Client: What is the target, and where does the binder sit?

Consultant: It is the endoribonuclease YbeY, possibly just one domain. An 84-residue minibinder covers a helix, neighbouring strands and a long loop. All structures and substitution effects here are computed, not measured.

Client: The target sequence is: MEPLIDIEIEEDGWLDVLPDAQIVVETGIQAVFKAIEFNDQVDIVVLLCDDKEMKALNKEYRQKDAPTNVLSFPAPKMPGIAHLGDMALGLETCVREAKEQQKTLKNHVLHLSIHGALHLLGYDHMNDEDANEMENLERDILKTLNVADPYGPDHANG

The starting binder, our first parent sequence, is: EIEEIIENPDDIDEDEMEEVFDRMKELLKLWYQGSGFDDDHEEELVDLMEIAQKHPDLLDLIEKKGSELSDPLQKFAFRRYVNQ

Binder Tyr32 packs against target Tyr61 and Phe73, and binder Leu45 against target Met78. Is Y32E+L45V likely to hurt the interaction?

Consultant: Yes, the predicted loss is large. Both keep those contacts, but Glu32 puts a negative charge near target Asp86, probably causing repulsion.

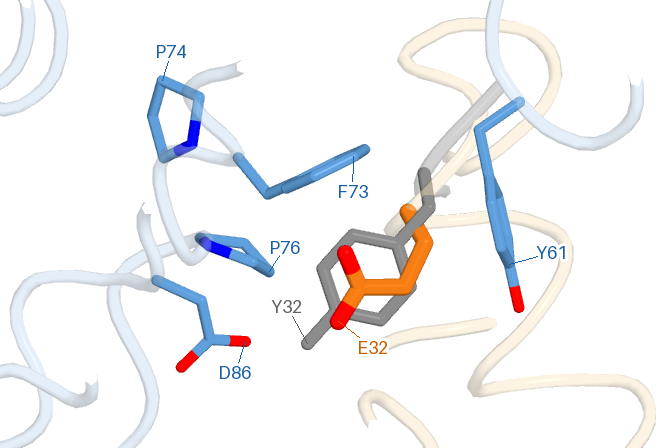
Y32E near target Tyr61, Phe73 and Asp86, with the old side chain gray, the new one orange and target residues blue. In every panel, a dashed line is a polar contact in that particular model; the description keeps to bonds found in a majority of the models.

Client: Binder Gln84 touches target Ile81 and hydrogen-bonds to the target's Gly80 backbone. Is binding lower or higher after L45E+Q84M?

Consultant: Lower, by prediction. Met84 loses that bond, and Glu45 sets a charge against the target's greasy Met78. Either could be responsible.

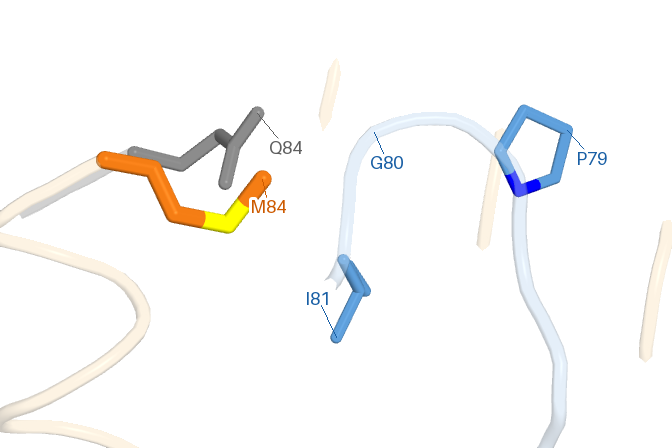
Q84M beside target Pro79, Gly80 and Ile81.

Client: Binder Gln74 only grazes target Tyr61. Is Y32D+Q74M likely to make the binder stickier?

Consultant: No, likely far less sticky. Met74 remains peripheral, while Asp32 loses target Phe73 and the backbone bond to target Arg62. Another acid near target Asp86 again suggests repulsion.

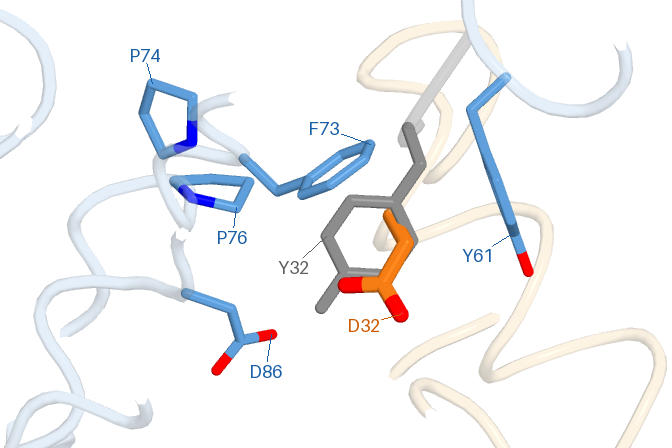
Y32D near target Tyr61, Phe73 and Asp86.

Client: Binder Leu28 brushes target Pro76, and binder Arg79 forms salt bridges with target Asp6 and Glu8. Would L28E+R79L outcompete the parent sequence?

Consultant: No, it is predicted to lose. Glu28 stays marginal and Leu79 has no lasting contact, so the missing salt bridges are the likelier cause.

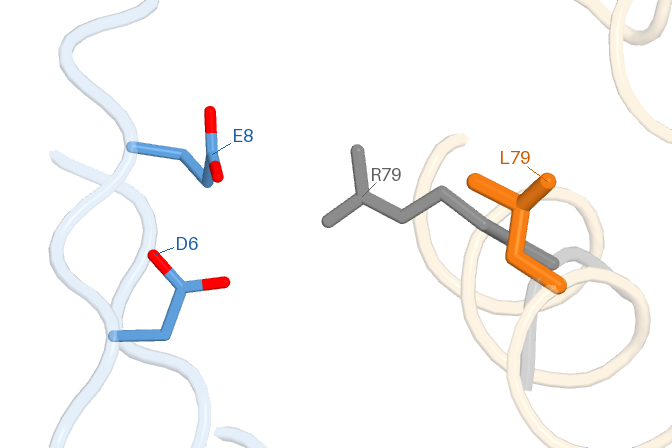
R79L with target Asp6 and Glu8.

Client: Binder Lys29 pairs with target Glu60. Can you tell me whether K29S+Y32L improves or worsens binding?

Consultant: It is expected to worsen it. Ser29 gives up the salt bridge. Leu32 keeps tyrosine's contacts without adding charge, perhaps explaining a smaller loss than with the acids.

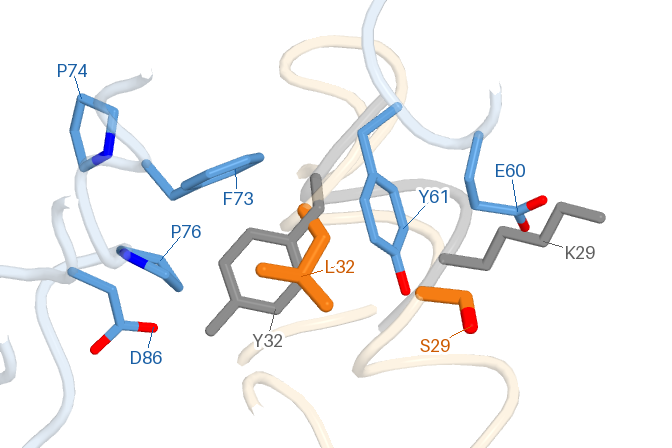
K29S and Y32L near target Glu60, Tyr61 and Phe73.

Client: Binder Asp71 hydrogen-bonds to target Tyr61, and binder Leu73 nestles among target Leu57, Tyr61, Phe73 and Asp86. Does D71E+L73F improve binding?

Consultant: No, predicted binding is much worse. Glu71 keeps its bond. The binder's new ring leaves target Tyr61 and reaches target Leu47 and Met87, so it may be too bulky to seat as leucine does.

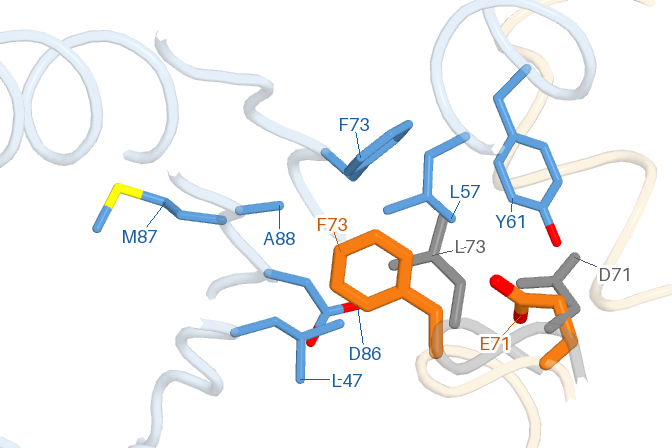
D71E and L73F near target Leu47, Leu57, Tyr61 and Phe73.

Client: At those same Glu60 and Leu57 patches of the target, is K29R+L73I likely to hurt the interaction?

Consultant: No, it should help, and it becomes the parent sequence. Arg29 keeps the salt bridge, Ile73 keeps leucine's partners except target Leu57, and binder Tyr32 gains target Pro76. Preserving charge and size may suit these sites, though neither substitution can be credited alone.

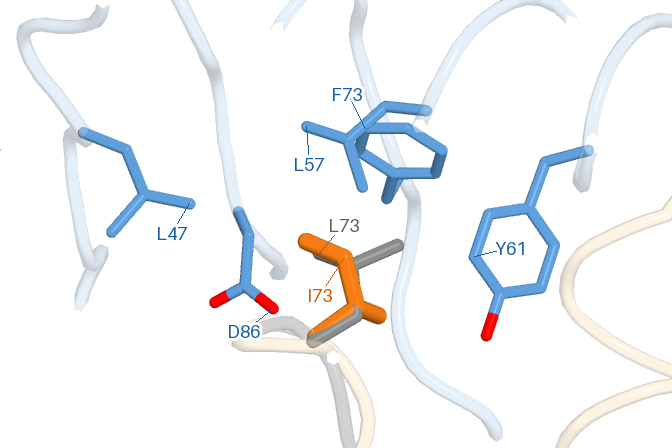
L73I among target Leu57, Tyr61, Phe73 and Asp86.

Client: Binder Gln33 lies against target Tyr61 and hydrogen-bonds to the target's Glu60 backbone, while binder Met49 touches target Met78. Is binding lower or higher after Q33E+M49Q?

Consultant: Predicted binding is lower. Gln49 keeps its contact, but Glu33 loses the bond and probably repels target Glu60.

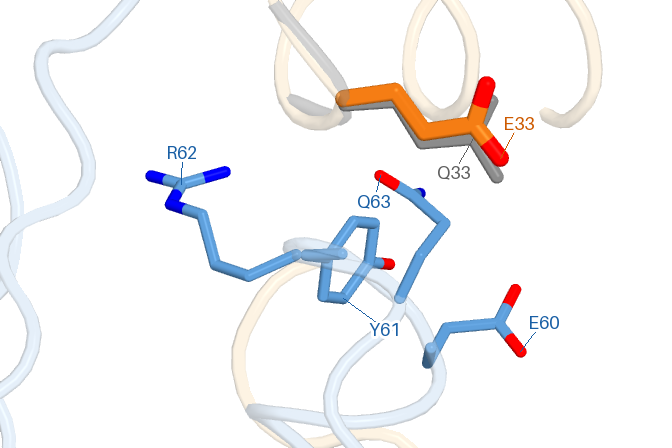
Q33E beside target Glu60 and Tyr61.

Client: Binder Trp31 covers target Pro74, Ala75 and Pro76, hydrogen-bonding to the Pro74 backbone. Binder Val46 meets target Met78 and Pro79. Is W31M+V46L likely to be stickier?

Consultant: No, likely less sticky. Leu46 keeps both partners, but Met31 retains only target Pro76. It has no ring NH to donate the bond, which may explain the loss.

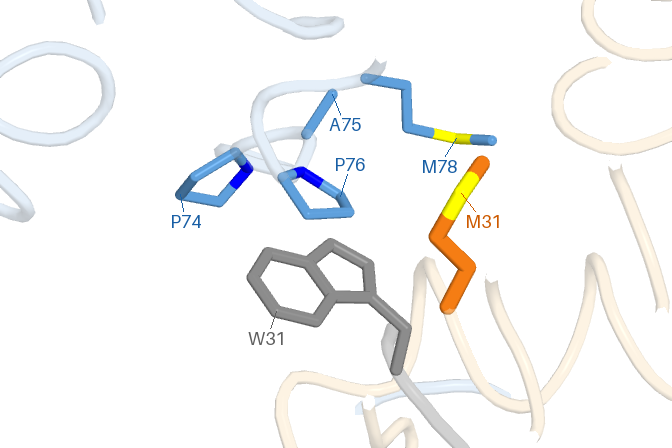
W31M against target Pro74, Ala75 and Pro76.

Client: Would M49Q+Q74L, at the binder's contacts with target Met78 and the fringe of target Tyr61, outcompete the parent sequence?

Consultant: Plausibly not; they are predicted to be evenly matched, so the parent sequence stays. Gln49 touches target Met78 and Ile81, and Leu74 remains peripheral. Gln49 seems tolerated, pointing to Q33E as the earlier problem.

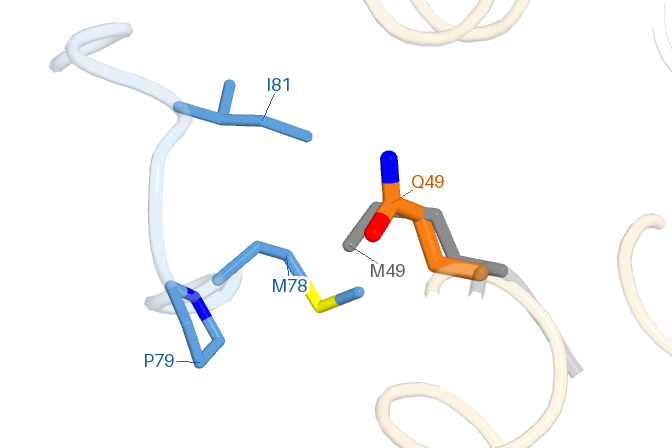
M49Q near target Met78, Pro79 and Ile81.

Client: Binder Pro72 rests on target Leu47 and Leu57. Can you tell me whether Q33K+P72K improves or worsens binding?

Consultant: It worsens predicted binding greatly. The binder has no reliable placement, so contacts cannot explain it. Swapping a rigid, nonpolar proline for a charge facing two leucines is a plausible cause.

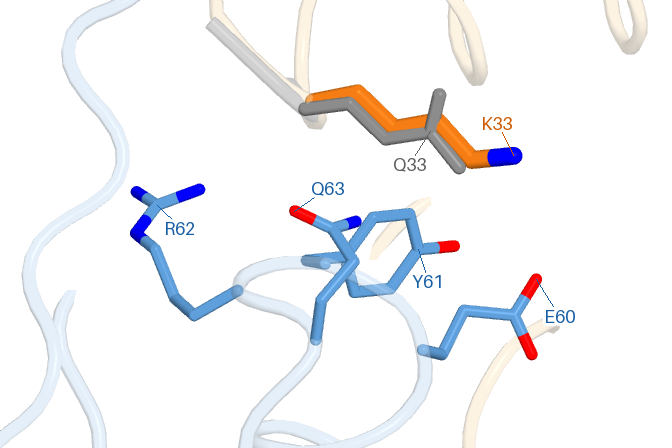
Q33K with target Glu60, Tyr61 and Gln63.

Client: Does R29M+Q74Y, altering the binder's partner for target Glu60 and its peripheral Gln74, improve binding?

Consultant: No, it is predicted to make it far worse. Tyr74 now packs against target Tyr61, but Met29 makes no stable contact. As with Ser29, losing the salt bridge probably matters, though the added ring may contribute.

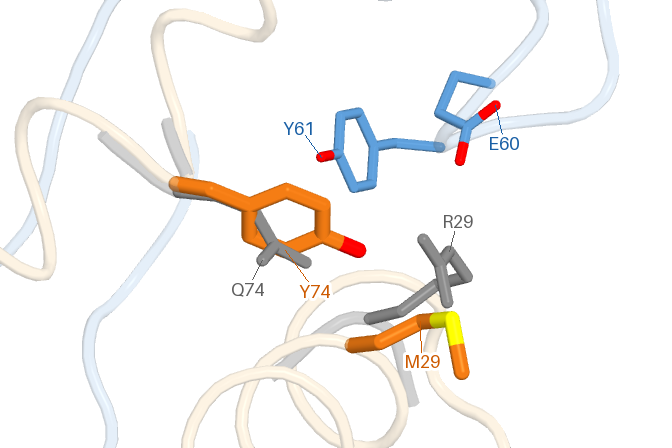
R29M and Q74Y near target Glu60 and Tyr61.

Client: Binder Trp31 and Gln33 both hydrogen-bond to the target's backbone. Is W31H+Q33R likely to hurt the interaction?

Consultant: No, it should help, and it becomes the parent sequence. His31 keeps the bond to target Pro74 with a smaller ring. Arg33 keeps the bond to target Glu60 and adds target Gln63. Positive charge may suit that acidic neighbourhood, although the Lys33 variant shows it is no guarantee.

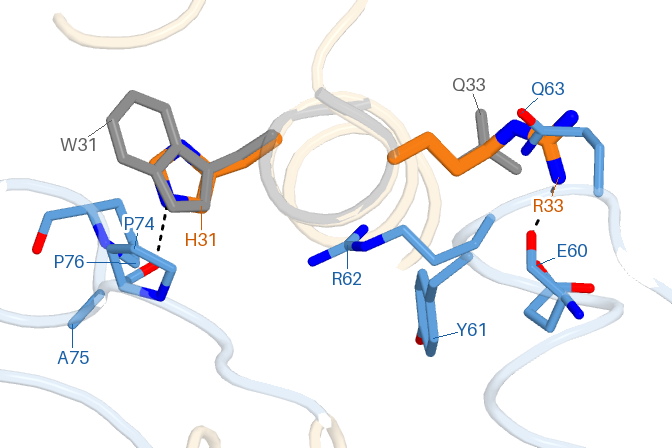
W31H and Q33R near target Glu60, Gln63, Pro74 and Pro76.

Client: With binder His31 on the target's loop and binder Pro72 on the target's two leucines, is binding lower or higher after H31M+P72Y?

Consultant: Much lower, by prediction, with no trustworthy placement to inspect. Met31 cannot donate histidine's bond, and tyrosine may overfill proline's space. Both Pro72 replacements coincide with an uncertain complex, suggesting that proline matters.

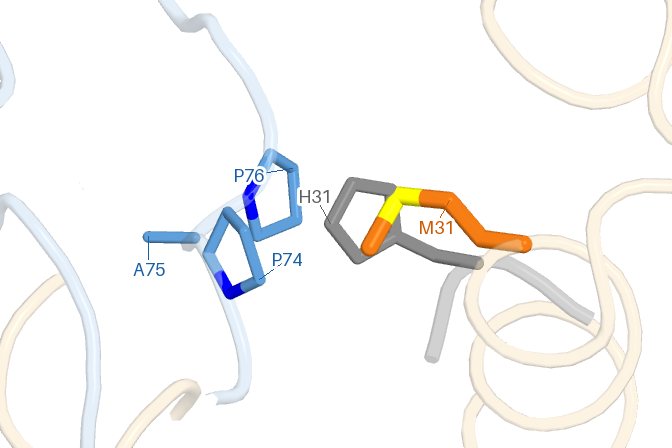
H31M with target Pro74, Ala75 and Pro76.

Client: Binder Phe76 lies against target Glu8 and Leu47, and binder Met49 against target Met78. Is M49V+F76L likely to be stickier?

Consultant: Yes, likely stickier, and it becomes the parent sequence. Val49 keeps its contact, while Leu76 trades target Glu8 for target Val45. That wholly nonpolar setting may suit it, though the two effects are not separated.

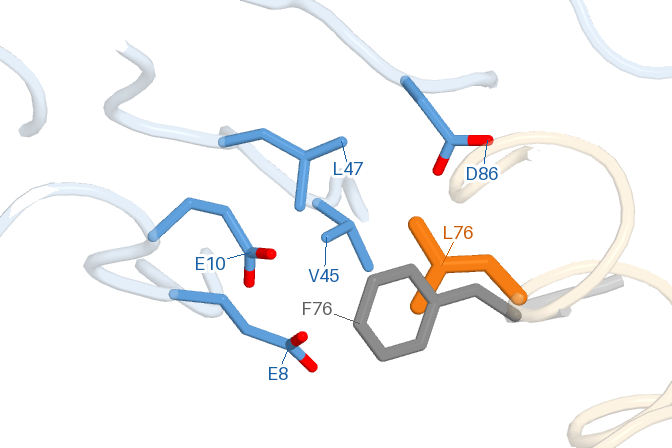
F76L near target Glu8, Val45 and Leu47.

Client: Which design is best overall?

Consultant: The one carrying K29R+W31H+Q33R+M49V+L73I+F76L. It has a confidently modelled interface and is predicted to bind far better than the start.

Its sequence is: EIEEIIENPDDIDEDEMEEVFDRMKELLRLHYRGSGFDDDHEEELVDLVEIAQKHPDLLDLIEKKGSELSDPIQKLAFRRYVNQ

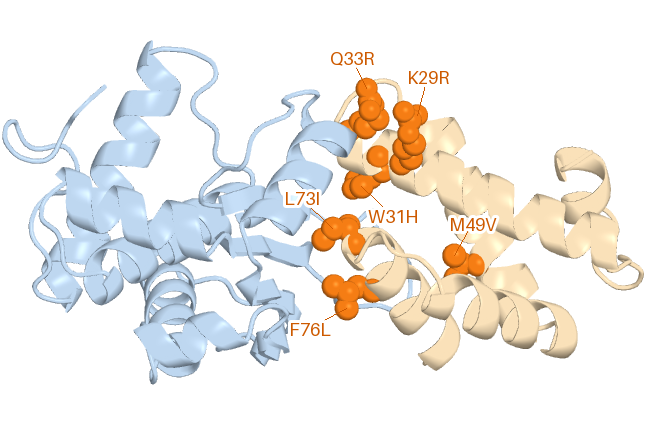
The final complex, with the target pale blue, the binder pale orange and side chains differing from the start as orange spheres.

Client: What does this target want from a binder?

Consultant: The predictions favor positive charges facing its acids: binder Arg29 and Arg33 by target Glu60, Arg79 by target Glu8, and Arg80 by target Asp86. They favor a ring at binder position 31 that hydrogen-bonds to the target's Pro74 backbone, and Tyr32 against target Tyr61 and Phe73.

Modest nonpolar side chains appear to suit the rest: binder Pro72, Ile73 and Leu76 over target Val45, Leu47, Leu57 and Phe73, and binder Leu45, Val46 and Val49 around target Met78.

They argue against acids at binder positions 32, 33 and 45, losing the charge at 29 or 79, replacing Pro72, and a large ring at 73. Since substitutions come in pairs, each individual preference remains an inference.